Engineering a Minibinder Against a DUF1871 Family Protein

A lysine on a surface loop was the most distinctive residue of the site on this target, a DUF1871 family protein. Its long, positively charged side chain lay among aromatic and aliphatic neighbors and met an 84-residue helical minibinder. All structures and binding outcomes described here came from computation, and none was measured.

Target sequence: MSVNRGFKLFRNEIRCIINKYDPFHLTNYGAPEDEYDAEVDRVLSFLVNKKNDRPLYEQIKQVFFDSFGKDVLFCNYKKLAKELREVCKKYKY

Starting binder sequence: MPNYSEEEKRKIGRAIAVLIALYEEIGKYKSLEEYLEDIKKSLKNYPEIAEIVIEKAKNMEDAKNVLASILIDVFELMEELRAQ

Predicted starting complex, target first:
């Protein structure tokens, strides 16, 4: 499997999980699958760059706060982060 | 209603999602003061909307009713943007 194809599959799984959690309910309101892609790409950079000491769920929460200006209380970022780590293990990232 | 670019529609849709979140989560705040601070932060790009809530809300129930009124108008805007 080429590096480019493997990363596309990894990114797609990350996107699907972020869309499933849907922190601002945008996909529930009818937004397309790529609506969160800017946030997906920022989360991806944290997943592959392991320099930050902060828990992953805090980094994900910060990504969405930087984009939207609000910390939503109804999104389980800890559970989201755990699922993303499982994908990272699957793809060795 | 003005014609909006796709990027403007996307930004408006995100602002609407923030308003809905503020409305739905109002019961999770400890006080009106805490809630109005989050409204100011969350709606910094729409200060006229934040000001309506701050001016009219004397308690949490007023804040909820003011937001509900705003959301009725905003849902009409969402419908129009989807039709474009």
């Amino acid at each position: 499997m080429s590096v480019n194809r493997g990363f596309k599959l990894f990114r797609n799984e990350i996107r699907c999980i972020i869309n499933k959690y849907d922190p601002f309910h945008l996909t529930n309101y009818g937004a397309p699958e790529d609506e969160y892609d800017a946030e997906v790409d920022r989360v991806l950079s944290f997943l592959v760059n392991k320099k930050n000491d902060r828990p992953l769920y805090e980094q994900i929460k910060q990504v969405f706060f930087d984009s939207f200006g609000k910390d939503v209380l109804f999104c389980n970022y800890k559970k989201l982060a755990k699922e993303l780590r499982e994908v990272c293990k699957k793809y060795k990232y | 209603m003005p014609n909006y670019s796709e990027e403007e529609k996307r930004k408006i849709g995100r602002a609407i999602a923030v308003l809905i979140a503020l409305y739905e989560e109002i019961g999770k705040y400890k006080s009106l003061e805490e809630y109005l601070e989050d409204i100011k932060k969350s709606l910094k790009n729409y200060p006229e909307i934040a000001e309506i809530v701050i001016e009219k809300a004397k308690n949490m129930e007023d804040a909820k009713n003011v937001l509900a009124s705003i959301l009725i108008d905003v849902f009409e805007l969402m419908e129009e943007l989807r039709a474009q």

In the starting model, that lysine, Lys70, formed salt bridges with the binder's Glu25 and Asp38 and a hydrogen bond with the binder's Tyr29. The binder's first helix also reached the target's Glu35 and Glu39 through arginines, and its Phe24 and Phe68 through a valine. Each mutant was compared with the parent, the best design up to that point. Mutations always refer to the binder.

The model suggested that Arg10 to His with Gly13 to Phe, both in the first helix, left affinity far lower than before. Arg10 had packed against the target's Glu35, forming a salt bridge and a backbone hydrogen bond; the shorter, mostly neutral histidine offered only hydrogen bonding. Phe13 gained packing against the target's Leu26, Ala31, Pro32 and Glu35, but binder Glu25 lost its salt bridge to Lys70. New packing apparently did not repay the lost charge pairs.

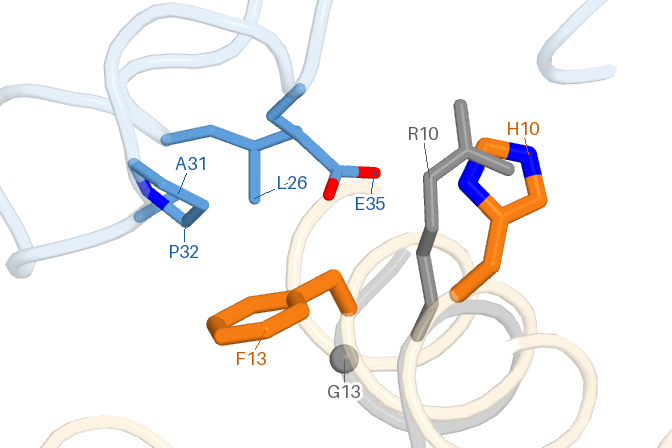
Gly13 to Phe and Arg10 to His near target Leu26, Ala31, Pro32 and Glu35, with old side chains gray, new ones orange and target residues blue. Here and below, any dashes link polar atoms that lie close in one sampled model; some don't hold up in repeat predictions, and the text doesn't count them.

Predicted affinity following Tyr29 to Asn and Arg82 to Pro turned out much lower. From a binder loop, Tyr29 had hydrogen-bonded to the target's Lys70, whereas Arg82 had no steady contact. The mutant could not be placed confidently. Asparagine may have been too short to reach the lysine, or proline may have disturbed the fourth helix.

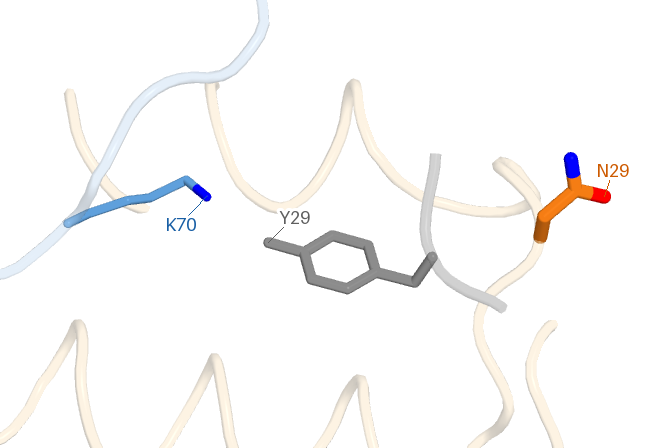
Tyr29 to Asn, laid onto the parent's pose beside target Lys70.

Binding was modelled for Ala21 to Asn with Glu79 to Arg, which hurt it severely. Ala21, in the first helix, had packed against the target's Lys70, while Glu79 made no lasting contact. No reliable complex emerged. A larger, polar side chain plausibly fitted poorly against the lysine's hydrocarbon stem, although the charge reversal could also have contributed.

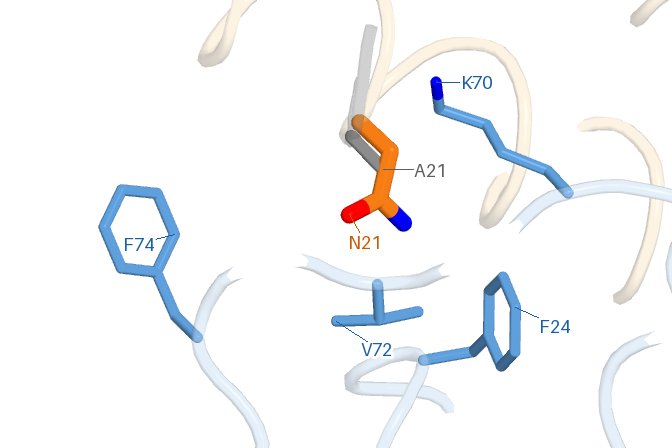
Ala21 to Asn among target Phe24, Lys70, Val72 and Phe74.

According to the model, Glu24 to Leu with Asp38 to Asn left affinity far below the parent's, with no dependable binding position. Glu24 had only grazed the target's His25 and Phe74, but Asp38, in the second helix, had paired with Lys70. Asparagine keeps aspartate's shape without its charge, making the lost salt bridge the likelier cause.

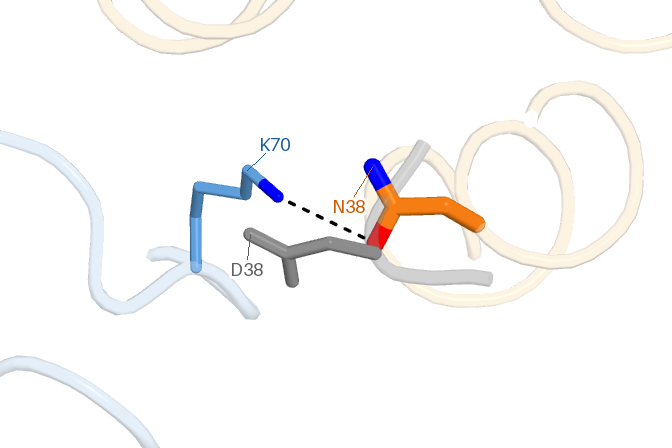
Asp38 to Asn beside target Lys70.

Computed affinity following Arg14 to Ile and Leu22 to Trp turned out far lower, and the arrangement of the complex became uncertain. Arg14 had formed salt bridges with the target's Glu35 and Glu39 and lain against Phe68; isoleucine cannot supply that charge. Leu22 had packed against the target's Lys70, where tryptophan may have been too bulky.

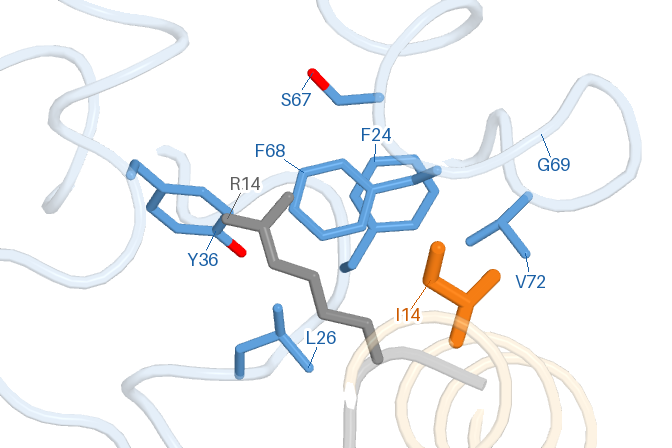
Arg14 to Ile with target residues including Phe24, Leu26, Tyr36 and Phe68.

Binding was evaluated for Arg10 to Ile with Glu24 to Phe, which greatly weakened it in the prediction. The model found no convincing placement. Isoleucine could reproduce none of Arg10's polar bonds to the target's Glu35, while phenylalanine put a large ring where Glu24 had merely brushed the target's His25 and Phe74. Either change might have been responsible.

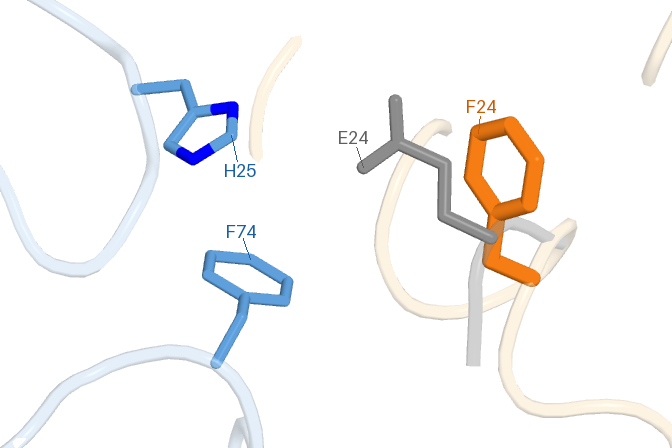
Glu24 to Phe near target His25 and Phe74.

The model indicated that Arg10 to Asn with Glu25 to Ile left affinity much lower, without a trustworthy complex. Glu25 had paired with the target's Lys70, packed along Val72, Leu73 and Phe74, and hydrogen-bonded to the backbone of the latter two. Isoleucine has no carboxylate for those bonds, and neutral Asn10 could not form a salt bridge with the target's Glu35.

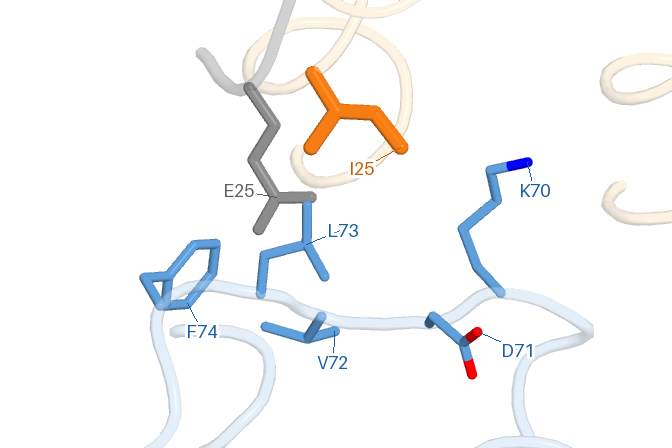
Glu25 to Ile beside the target loop from Lys70 to Phe74.

Expected affinity following Arg10 to His and Ser42 to Asp turned out far lower, with the binder's position unresolved. Ser42, in the second helix, had rested against the target's Lys70. An added acid might seem to suit a lysine, but any benefit was insufficient in a mutant that also gave up Arg10's salt bridge to the target's Glu35.

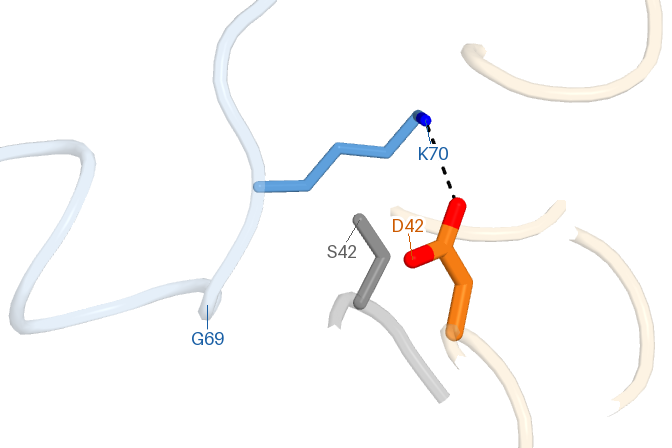
Ser42 to Asp near target Gly69 and Lys70.

Binding was computed for Ala17 to His with Glu25 to Lys, which impaired it badly and left no credible pose. Ala17 had lightly touched the target's Phe24, Leu26 and Tyr29, where histidine would need more room. Lys25 replaced the acidic partner of the target's Lys70 with a like charge, probably turning attraction into repulsion.

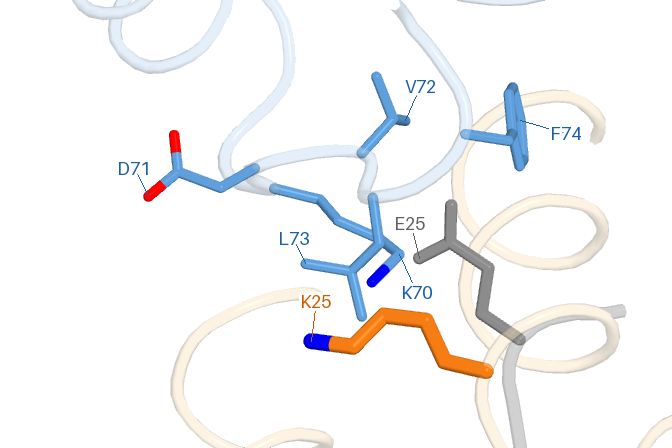
Glu25 to Lys, laid onto the parent's pose beside target Lys70 through Phe74.

The model suggested that Gly13 to Met with Met78 to Arg left affinity higher than before. The contacts did little to explain this. Met13 only skimmed the target's Leu26, as glycine had, and Arg78, in the fourth helix, just reached the target's Tyr29, where methionine had made no steady contact. Neither mutation could be credited separately, and both were carried forward in the new parent.

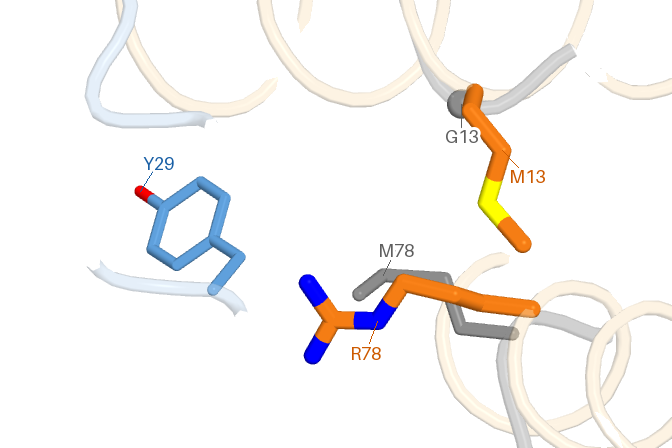
Gly13 to Met and Met78 to Arg, with target Tyr29.

Predicted affinity following Glu24 to Ile and Glu76 to Lys turned out higher. Glu24 had made glancing contact with the target's His25, Tyr29 and Phe74, whereas Ile24 packed against Phe74. Position 76 had no steady target contact with either side chain. A nonpolar residue plausibly suited the aromatic ring; leucine and phenylalanine had appeared here only alongside the removal of a salt bridge. The lysine's share remained unknown, and this mutant became the parent.

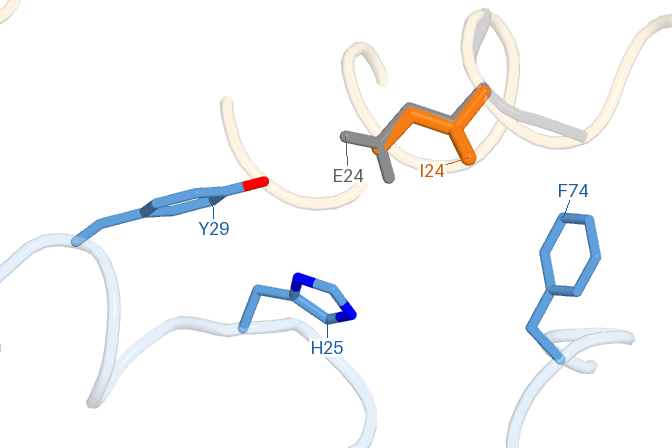
Glu24 to Ile near target His25, Tyr29 and Phe74.

Binding was modelled for Lys28 to Glu with Ser42 to Gln, which hurt it greatly. Both replacements kept the old packing, Glu28 against the target's Leu73 and Phe74 and Gln42 against Lys70. However, binder Tyr29 and Asp38 lost their bonds to Lys70, and binder Glu25 lost its hydrogen bond to the Phe74 backbone. The mutations seemed to have unsettled their neighbors' polar network.

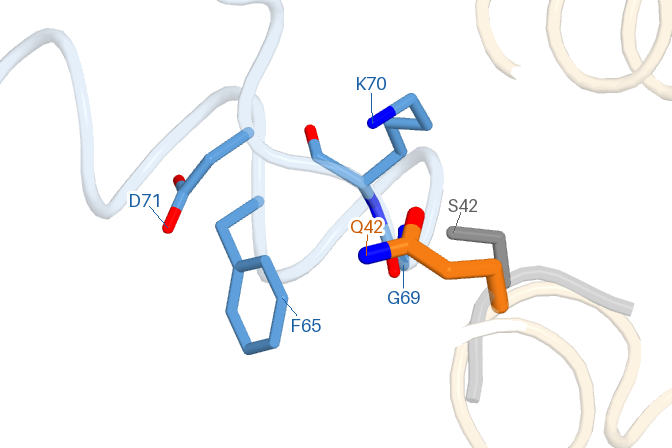
Ser42 to Gln near target Phe65, Gly69, Lys70 and Asp71.

In the model, Asp38 to Ala with Ser42 to Arg left affinity far lower, and no well-defined complex formed. Alanine removed an acid that had paired with the target's Lys70, while arginine placed a bulky positive group where serine had touched that lysine. Both changes probably made its surroundings less hospitable.

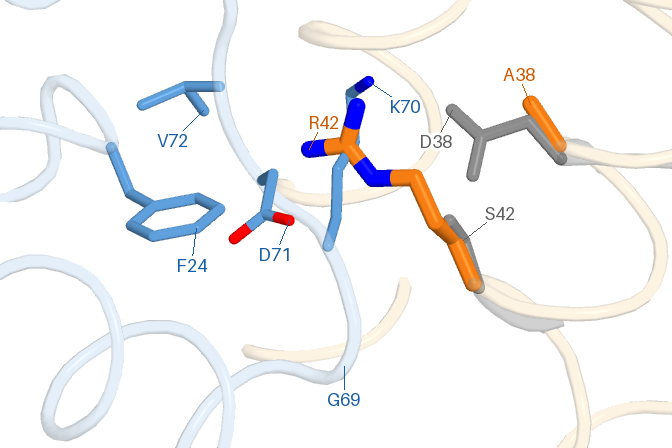
Ser42 to Arg and Asp38 to Ala, laid onto the parent's pose near target Phe24 and Gly69 through Val72.

Computed affinity following Ala17 to Trp and Ile20 to Tyr turned out much lower, with no reliable docking position. In the parent, Ala17 packed against the target's Leu26 and Ile20 against the target's Tyr29. Large rings on adjacent helical turns may have overfilled this part of the interface.

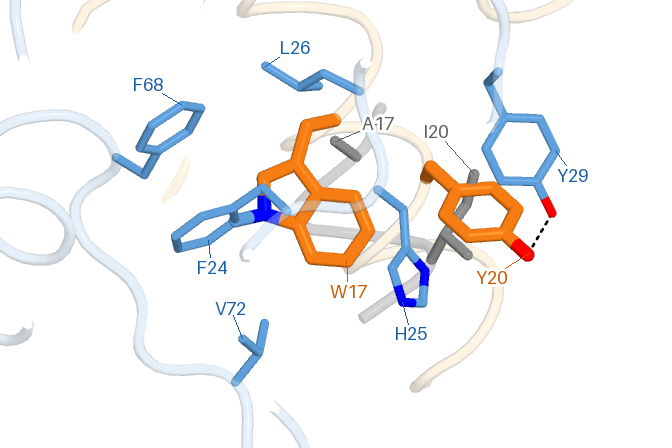
Ala17 to Trp and Ile20 to Tyr with target residues including Phe24, Leu26, Tyr29 and Phe68.

Binding was evaluated for Glu25 to Met with Lys28 to Thr, which sharply reduced it in the prediction. Met25 still packed along the target's Lys70, Val72, Leu73 and Phe74, but the salt bridge and backbone hydrogen bonds disappeared. The shorter Thr28 touched the target's Leu73 and no longer Phe74. Although other packing also changed, the result suggested that filling glutamate's space did not replace its chemistry.

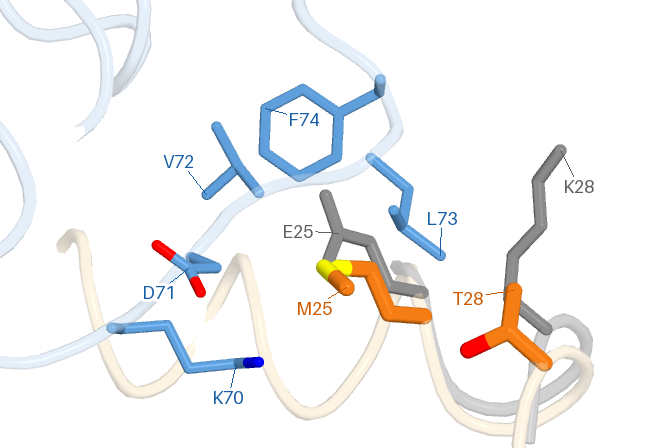
Glu25 to Met and Lys28 to Thr along target Lys70 through Phe74.

The model suggested that Val18 to Asp with Asp38 to Asn left affinity far lower, without a confident placement. Val18 had nestled against the target's Phe24, Phe68 and Lys70, and burying a charge beside those rings would probably be costly. The new acid evidently did not make up for removing Asp38's salt bridge to the lysine.

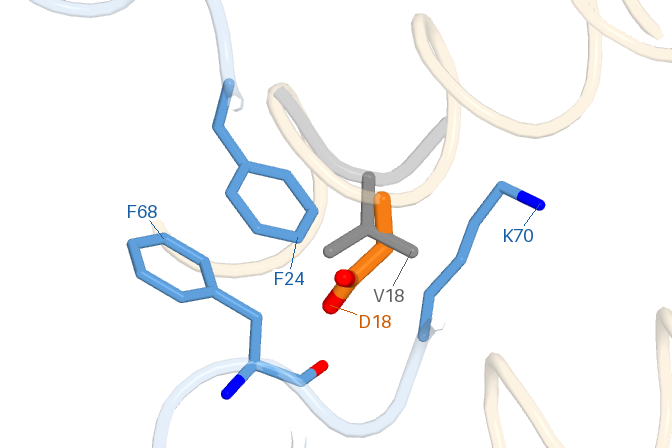
Val18 to Asp, laid onto the parent's pose among target Phe24, Phe68 and Lys70.

Expected affinity following Glu25 to Tyr and Ser42 to Val turned out far lower. Tyr25 gave up glutamate's bonds to the target's Lys70 loop, instead hydrogen-bonding to the target's His25 and packing against His25 and Phe74. Val42 lost serine's contact with Lys70. The binder shifted, bringing its Ala68, Leu71 and Ile72 against the target's Tyr29, as though the loop no longer held it in place.

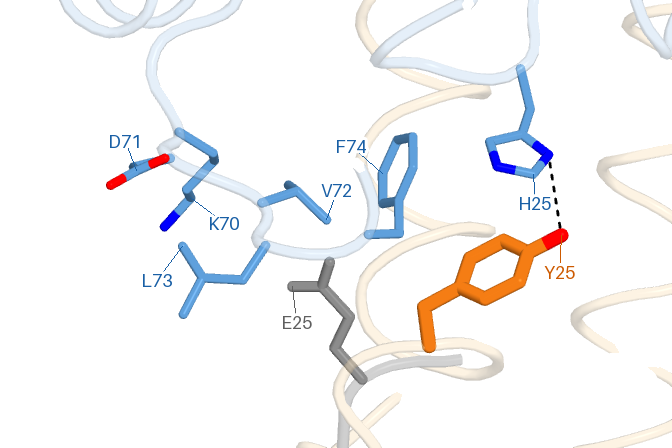
Glu25 to Tyr near target His25 and Lys70 through Phe74.

Binding was computed for Arg10 to Leu with Arg82 to Asn, which hurt it severely and left the complex uncertain. Leucine could not maintain Arg10's polar bonds to the target's Glu35. In this parent, Arg82 hydrogen-bonded to the backbone of the target's Tyr29, which the shorter asparagine may have been unable to reach.

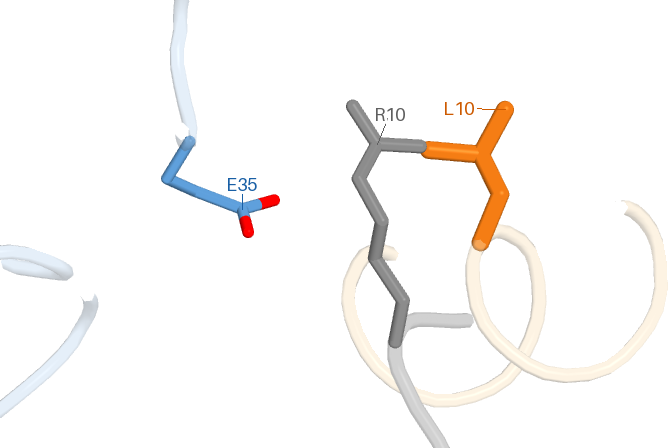
Arg10 to Leu beside target Glu35.

The best design overall carried Gly13 to Met, Glu24 to Ile, Glu76 to Lys and Met78 to Arg. It was predicted to bind far better than the starting design, with a confidently modelled interface.

Final binder sequence: MPNYSEEEKRKIMRAIAVLIALYIEIGKYKSLEEYLEDIKKSLKNYPEIAEIVIEKAKNMEDAKNVLASILIDVFKLREELRAQ

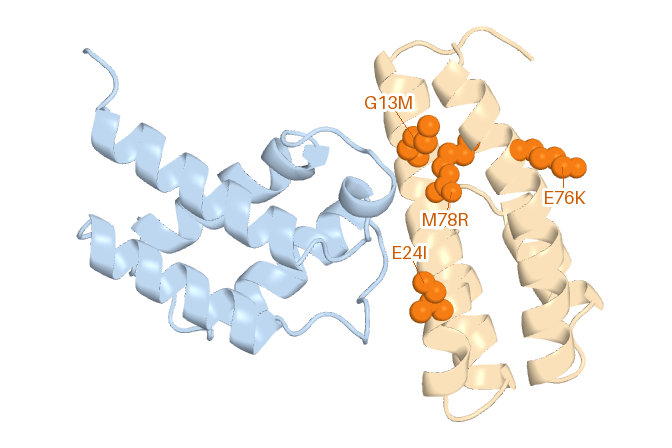
The final complex, with the target pale blue, the binder pale orange and side chains that differ from the start shown as orange spheres.

Because mutations came in pairs, individual preferences remained inferences. The predictions favored surrounding the target's Lys70 with acids at binder positions 25 and 38 and a hydrogen-bonding tyrosine at 29, with Ala21, Leu22 and a small Ser42 packed alongside. Glutamate suited position 25 especially, since it also bound the loop's backbone. The target's Glu35 and Glu39 called for long, positive side chains, supplied by binder Arg10 and Arg14.

On the nonpolar surfaces, the predictions favored modest side chains: binder Val18 against the target's Phe24 and Phe68, Ala17 against Leu26, Ile20 against Tyr29 and Ile24 against Phe74, with the stem of Lys28 along Leu73 and Phe74. They disfavored trading salt bridges for extra packing, bringing positive charge toward Lys70, placing an acid at binder position 18, and enlarging binder positions 17, 21, 22 or 42.